# Designing a minibinder against a clostridial flavodoxin-like protein

How does a small helical protein grip a site that is part aromatic side chains, part glycine-rich loop? Rings offer nonpolar surface, while glycines offer mostly backbone. The flavodoxin-like domain-containing protein of Clostridium sp. DL-VIII poses this problem to a 64-residue minibinder.

Target: MAKSLIAYFSHSGNTEVIANIINDKVKGDLFKIDTVEVYSTNYHEVVEVAKKEKESNSRPKLSTKVEDMSSYNVIYIGFPNWWSTMPMGVFTFLESYDFSDKTIIPFCTHGGGGMGNSQVDIKKLCSKSNVLRGFSISRGSVSMSEEVSRCLQKLGMI

Starting binder: MKELLEKIYKEIMKEVEYLIKKTNEDDNDLKRKGFENFIKQAKENGIDTDDPIFQYILFYLFYE

A model of the two together, with the target as the first chain:
């Protein structure tokens, strides 16, 4: 039985919902990626901070840690699309562990931009991993559970 | 600005969703092309895409 980690960053809750739906189907372990510095609940502040972090290629420090990454063979990496890629704290997460020989499945929540460049970025960060295409779920999806099932079936995970 | 941009967004997302359902093209490629088309149409309507107000609306519509 493949042991799965569902690791996700979520600011507004959209990605967390999808992470739980995935885990209902794959029965792995949920792990929330959190940063030491908390993002504001003010929308305009988050837009500006996210942009500044991307432009400066920053690596926000994480406040959470996976205890035994070596026990997981399949890693789902979930995040919102921020400025056409992952929030920079997800970059920190991907640089913090050895993902060699693991399967990495990106999943992204968005308003309409899809995954942006995130799959390419993950491939660069995890060059010794089997990084799958992944999938994206629109904030406005009517039936998120069915959409997630369809995407997982397309990838051969269920 | 907002009303115009929301109208453009809705029209583009209708087309993107239609193509996702009716073709074998990669969903993310279709969404990327939709995003590029949105930027193009905003510029054709005289909108300064460096304007912070545009960027807040763009973030809300496509990201998060």
């Amino acid at each position: 039985m493949a042991k799965s980690l569902i690791a996700y960053f979520s600011h507004s809750g959209n990605t967390e919902v999808i992470a739980n739906i995935i885990n209902d189907k794959v029965k792995g372990d949920l792990f929330k990626i959190d940063t030491v510095e908390v993002y504001s609940t003010n929308y305009h502040e988050v837009v500006e901070v996210a942009k500044k972090e991307k432009e400066s290629n920053s690596r926000p420090k994480l406040s959470t840690k996976v205890e035994d990454m070596s026990s997981y063979n399949v890693i789902y990496i979930g995040f919102p699309n921020w400025w056409s890629t992952m929030p920079m704290g997800v970059f920190t997460f991907l640089e913090s562990y050895d993902f060699s020989d693991k399967t990495i499945i990106p999943f992204c929540t968005h308003g309409g931009g899809g995954m942006g460049n995130s799959q390419v970025d993950i491939k660069k960060l995890c060059s010794k991993s089997n990084v799958l295409r992944g999938f994206s779920i629109s904030r406005g999806s009517v039936s998120m559970s069915e959409e997630v099932s369809r995407c997982l079936q397309k990838l051969g995970m269920i | 600005m907002k009303e115009l941009l929301e109208k453009i967004y809705k029209e583009i997302m209708k087309e993107v969703e239609y193509l996702i359902k009716k073709t074998n093209e990669d969903d993310n490629d279709l969404k990327r092309k939709g995003f590029e088309n949105f930027i193009k149409q905003a510029k054709e309507n005289g909108i300064d895409t460096d304007d912070p107000i545009f960027q807040y609306i763009l973030f809300y519509l496509f990201y998060e």

Initially, the binder's third helix and tail meet the target's Y43, W82, W83 and G111–G113 loop, while its second helix lies by target H110, G114 and M115. All structures and binding outcomes here are computed, not measured. Each mutant is compared with the baseline, the best design so far, and mutations always refer to the binder.

## F59Y and F62S

Would F59Y with F62S likely compromise the binder's hold?

Result: Yes, the predicted hold is far weaker.

In helix 3, F59 nestles among target Y43, V47, W82 and W83, while F62 covers target G112 and G113. The mutant cannot be placed reliably, perhaps because both mutations add polarity where nonpolar rings sat.

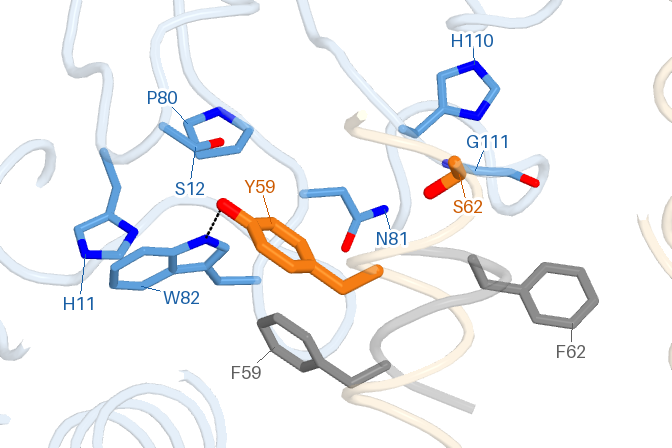
F59Y and F62S near target N81, W82 and G111, with old side chains gray, new ones orange and target residues blue. The close-ups each come from a single predicted structure, whose polar contacts are dashed; some don't hold up in repeat predictions, and the text doesn't count them.

## K31E and F62A

If built, would the K31E, F62A mutant bind better than the baseline?

Result: Probably not; it is predicted to fall short.

K31, in helix 2, lies against target H110 and G114 and hydrogen-bonds to S136. No dependable complex emerges. Either reversing that charge or removing the F62 ring could be responsible.

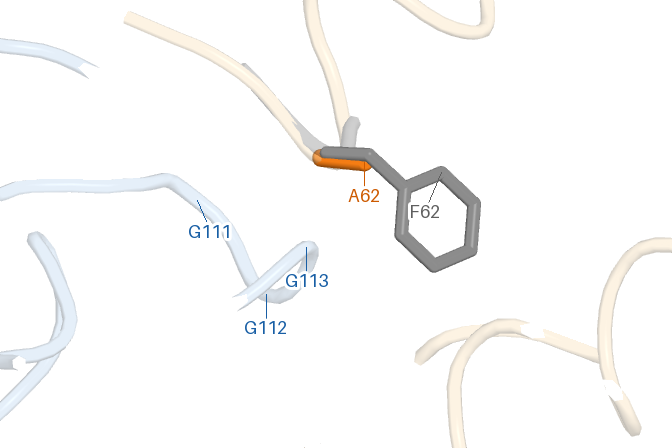
F62A beside target G111, G112 and G113.

## Q55L and Y60A

Do Q55L and Y60A make the binder stick better?

Result: No, predicted binding stays roughly level, and the baseline stands.

In helix 3, L55 still touches target W83 but loses glutamine's hydrogen bond to K51. Binder Y63 also loses its backbone bond to target G111. Position 60 bonds to target Y43 and R139 through its backbone, which may explain why alanine suffices.

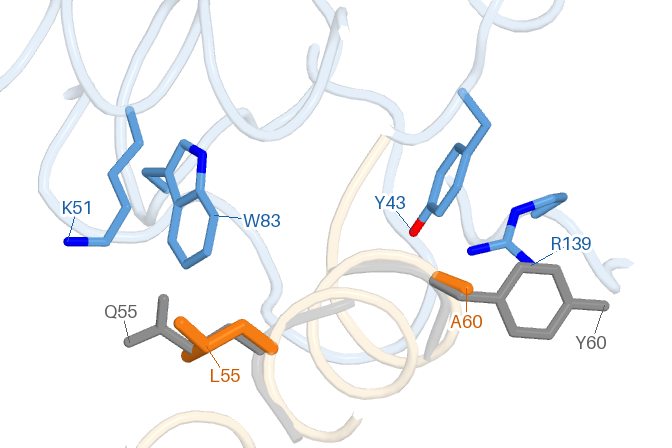
Q55L and Y60A with target Y43, K51, W83 and R139.

## Y60Q and E64S

Do Y60Q and E64S disrupt association with the target?

Result: Yes, modelled association suffers.

Both original residues bond through their backbones, the terminal E64 to target N81. The mutant's placement is uncertain, and these contacts do not explain the loss.

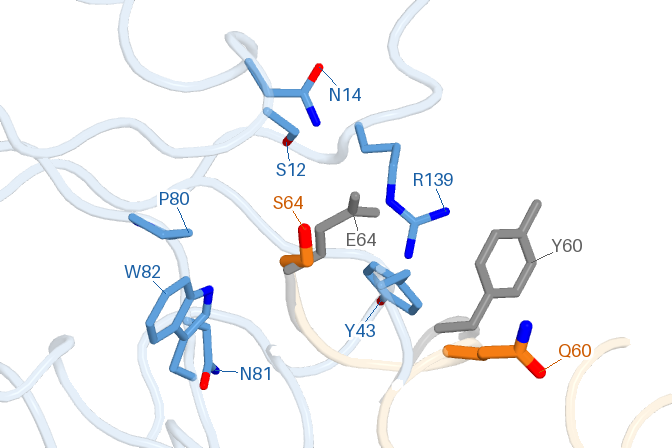
Y60Q and E64S near target Y43, N81 and R139.

## Y56L and F59V

Which way does affinity move with Y56L and F59V?

Result: Downward, by prediction.

Y56, in helix 3, rests against target H44, V47 and E48 and hydrogen-bonds to E48. Smaller aliphatic residues may fail to fill the space that it and F59 occupy, though no trustworthy structure shows this.

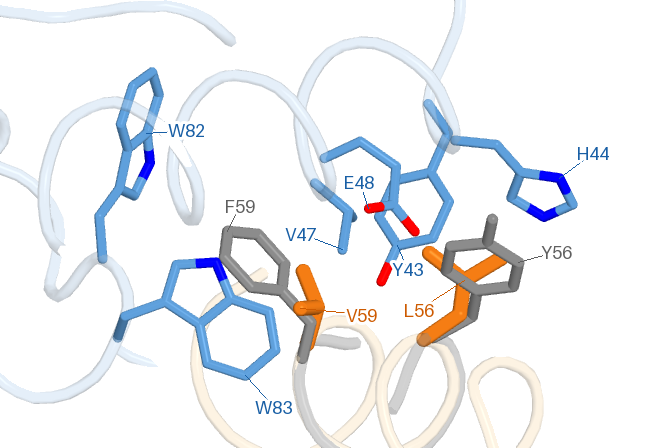
Y56L and F59V laid onto the earlier design's pose, by target Y43, H44, V47 and W83.

## N28H and L61A

Are N28H and L61A likely to loosen the binder's grip?

Result: Yes, a large loss is predicted.

N28, in helix 2, touches target M115 and bonds to its backbone, while L61 in helix 3 only grazes the target. The mutant has no clear binding position. Histidine may fit poorly, or leucine may have supported the binder's fold.

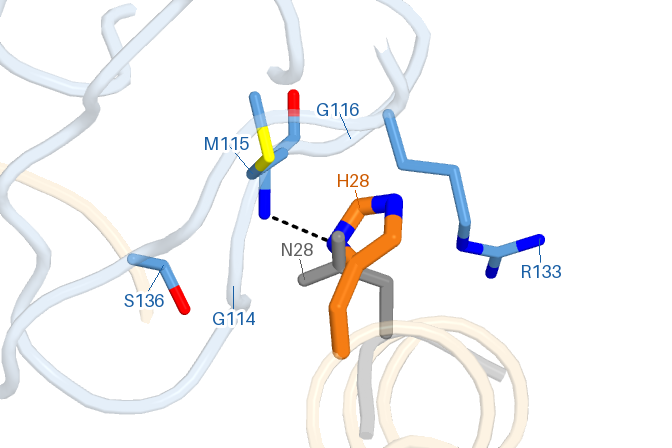
N28H beside target G114, M115 and G116.

## F35L and Y60A

Would a mutant carrying F35L and Y60A outdo the baseline?

Result: Most likely, yes. Predicted binding improves, and this becomes the baseline.

In helix 2, F35 has no steady target contact, and L35 merely brushes target S84. A60 keeps the backbone bonds to target Y43 and R139. Since Y60A with Q55L changed little, F35L may matter more, but the contacts leave the gain unexplained.

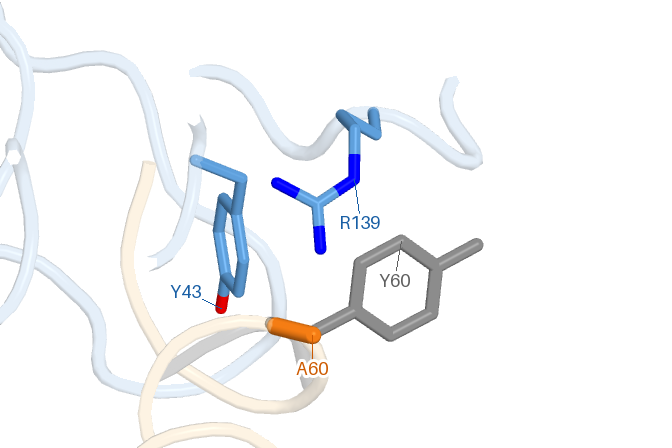
Y60A with target Y43 and R139.

## R32M and E64D

Does the binder stick better with R32M and E64D?

Result: Yes, computed binding improves, and both mutations carry forward.

In helix 2, M32 settles against target G116, which arginine only skimmed. In the baseline, E64 now hydrogen-bonds to target S12, N81, W82 and R139. The shorter D64 loses the R139 bond but adds one to Y43 and backbone bonds to N14 and T109. Meanwhile binder Y56 lets go of target E48. Closer helix packing or a better-seated tail could explain the gain.

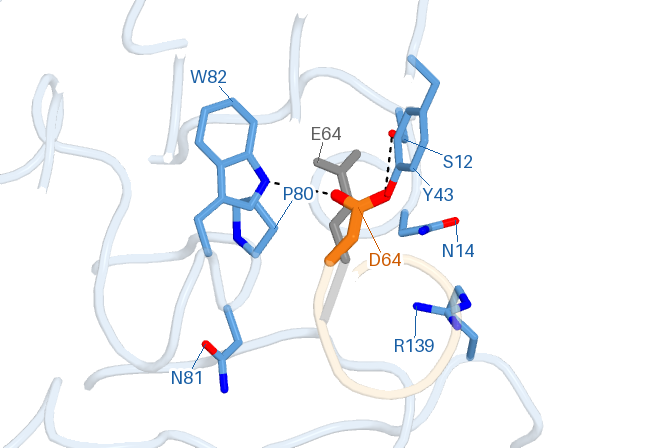
E64D among target S12, N14, Y43 and W82.

## Y56H and Y63L

Is association disrupted by Y56H and Y63L?

Result: Yes, severely, according to the prediction.

Here Y56 touches target Y43 and H44. Y63, in the tail, lies against target N81, W83 and S84 and hydrogen-bonds to S84. Leucine has neither ring nor hydroxyl, a plausible cost, but the mutant's placement is unresolved and Y56H may contribute.

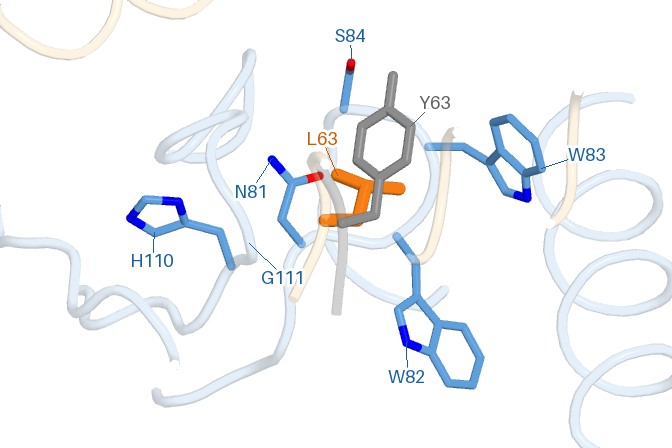
Y63L laid onto the earlier design's pose, near target N81, W83 and S84.

## K31Y and D64Q

In which direction do K31Y and D64Q shift affinity?

Result: Upward, as modelled. Both join the baseline.

Y31 keeps lysine's contacts with target H110 and G114 and adds G112, suggesting that a flat ring suits this exposed backbone. Q64 retains its backbone bonds but loses aspartate's side-chain bonds, while binder Y56 regains its bond to target E48. Neither mutation can be credited alone.

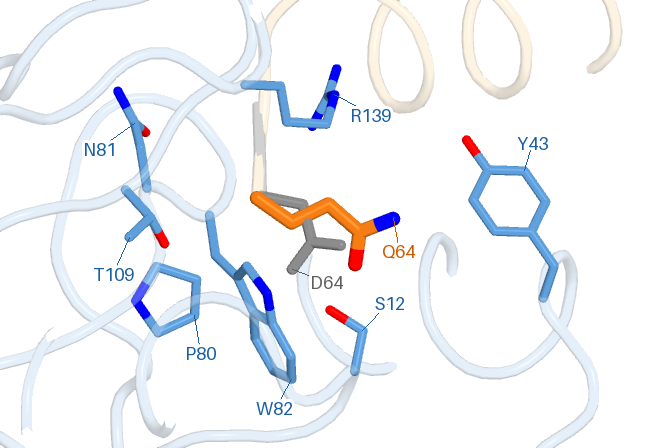
D64Q near target S12, Y43, N81 and T109.

## Y56M and A60E

Would Y56M with A60E likely weaken the hold?

Result: Yes, a weaker hold is expected.

M56 still touches target H44 and V47 but loses the bonds to E48 and Y43. E60 leans against target Y43 yet loses its backbone bond to it. These missing hydrogen bonds may account for the decline.

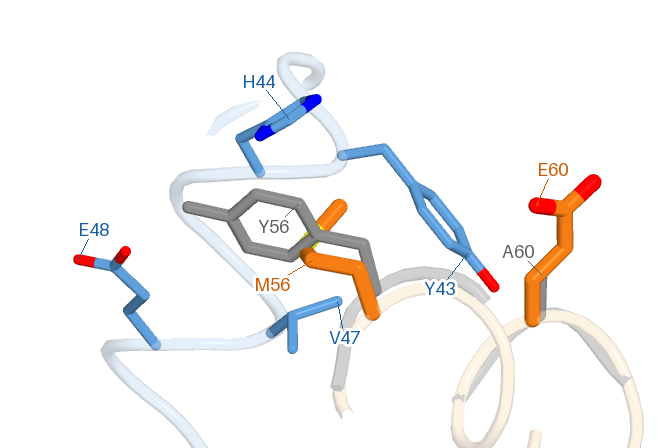
Y56M and A60E with target Y43, H44, V47 and E48.

## Y9R and F62E

If made, would the Y9R, F62E mutant beat the baseline?

Result: Probably not; its predicted binding falls far short.

Y9 reaches from helix 1 to hydrogen-bond with the backbone of target G111, so both mutations alter partners of the glycine loop. No reliable complex appears, possibly because charges are costly to bury there.

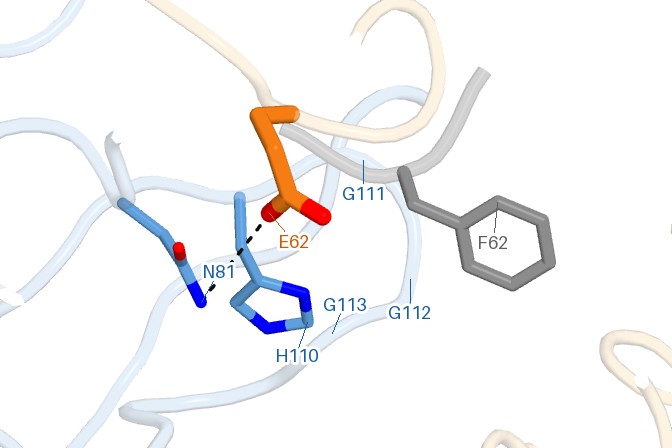
F62E beside target H110, G111, G112 and G113.

## Y56F and Q64L

Do Y56F and Q64L help the binder stick?

Result: No, computed binding is much worse.

F56 sits against target Y43, H44 and V47 but, lacking a hydroxyl, loses the E48 bond. L64 loses backbone bonds to target N14 and T109, and neighbouring Y63 loses its bonds to target S84 and R139. Together, the nonpolar replacements appear to unravel a polar network.

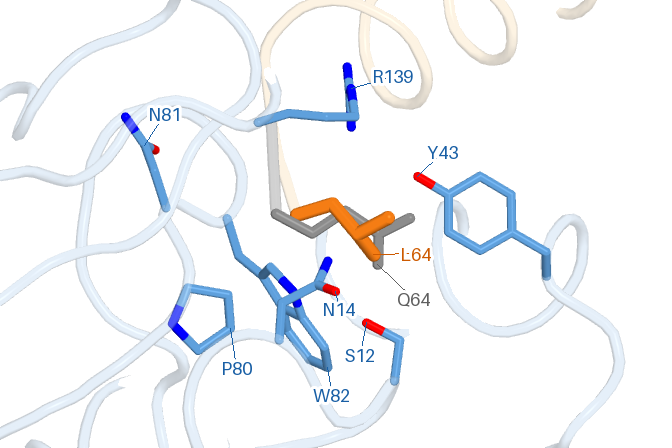
Q64L among target S12, N14, N81 and R139.

## D26E and L61F

Do D26E and L61F disturb association?

Result: No, predicted association is about the same, and neither is kept.

Either acid at loop position 26 forms a salt bridge with target R133, and either residue at 61 bonds to target R139 through its backbone. Preserved contacts plausibly explain the tie.

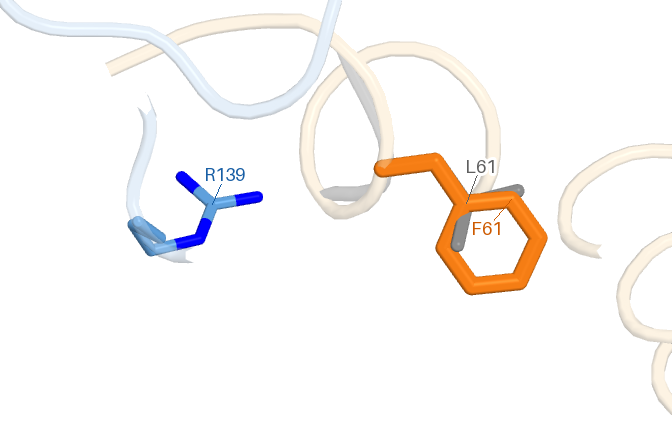
L61F beside target R139.

## F62T and Q64S

Where does affinity go with F62T and Q64S?

Result: Sharply downward, in the prediction.

The F62 backbone bonds to target G111, G112 and G113, and its ring may hold that pairing in place. Threonine may not manage this, although the mutant's position is uncertain and serine at 64 could also hurt.

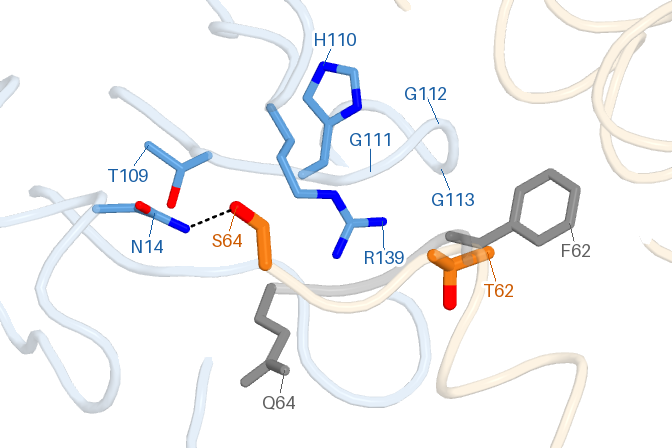
F62T and Q64S with target N14, T109 and G111–G113.

## F59P and Q64D

Are F59P and Q64D likely to compromise the grip?

Result: Yes, the modelled grip is far weaker.

The mutant finds no convincing placement. Because an earlier baseline accommodated D64, suspicion falls on proline, which removes the F59 ring and tends to break helices.

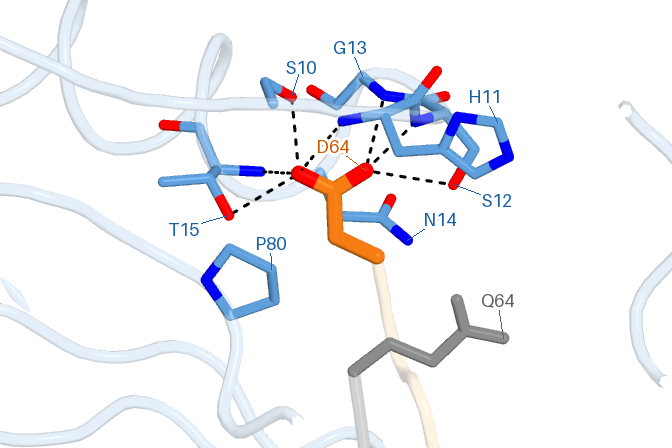
Q64D near target S10, S12, N14 and T15.

## Q55R and F59A

Would a binder built with Q55R and F59A surpass the baseline?

Result: Probably not; it is predicted to bind far worse.

R55 trades a hydrogen bond to target K51 for a salt bridge with E48, while binder Y56 loses its bonds to target E48 and Y43. A59 still touches target V47 and W83 but no longer packs against Y43 or W82. The new salt bridge seemingly cannot offset these losses.

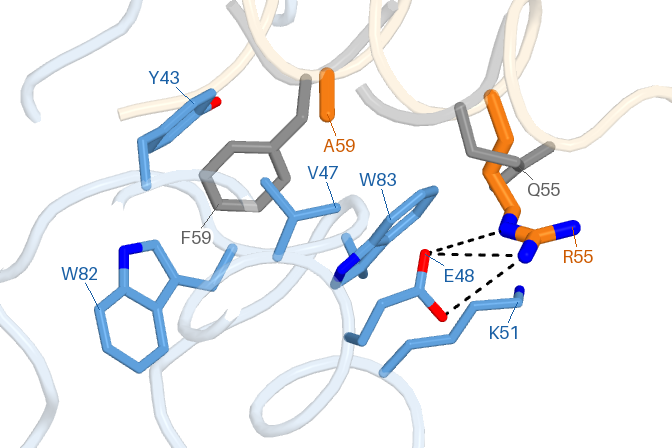
Q55R and F59A with target Y43, E48, K51, W82 and W83.

## What this target wants from a binder

The best design carries K31Y, R32M, F35L, Y60A and E64Q. It is predicted to bind far better than the start, with a confidently modelled interface.

Final binder: MKELLEKIYKEIMKEVEYLIKKTNEDDNDLYMKGLENFIKQAKENGIDTDDPIFQYILFALFYQ

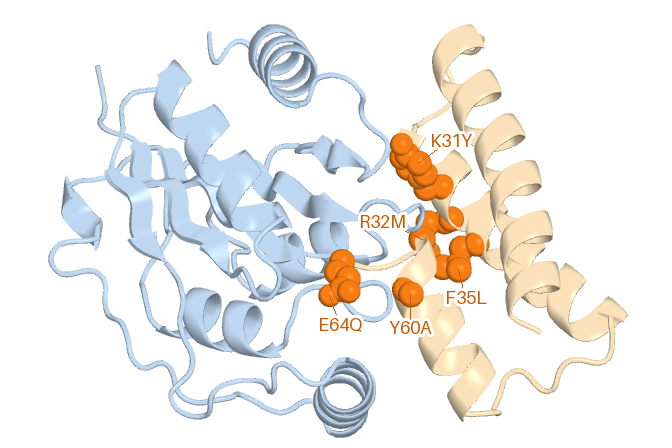
The final complex, with the target pale blue, the binder pale orange and side chains that differ from the start as orange spheres.

The predictions favor an aromatic set on the binder: F59 among target Y43, V47, W82 and W83, F62 against the glycine loop, and Y56 and Y63 hydrogen-bonding to target E48 and S84. In helix 2, they favor N28 at target M115, with Y31 and M32 covering nearby glycines, alongside L35. Binder Y9 bonds to target G111, and an acid at 26 pairs with target R133.

Positions 60, 61 and 64 bond through backbone in the final model, yet their side chains may still matter. The predictions accept alanine at 60, leucine or phenylalanine at 61, and glutamine or aspartate at 64.

They disfavor mutants that replace any of the four aromatic residues, put serine or leucine at 64, or combine N28H with L61A. Since every mutant carries two mutations, preferences at single positions remain inferences.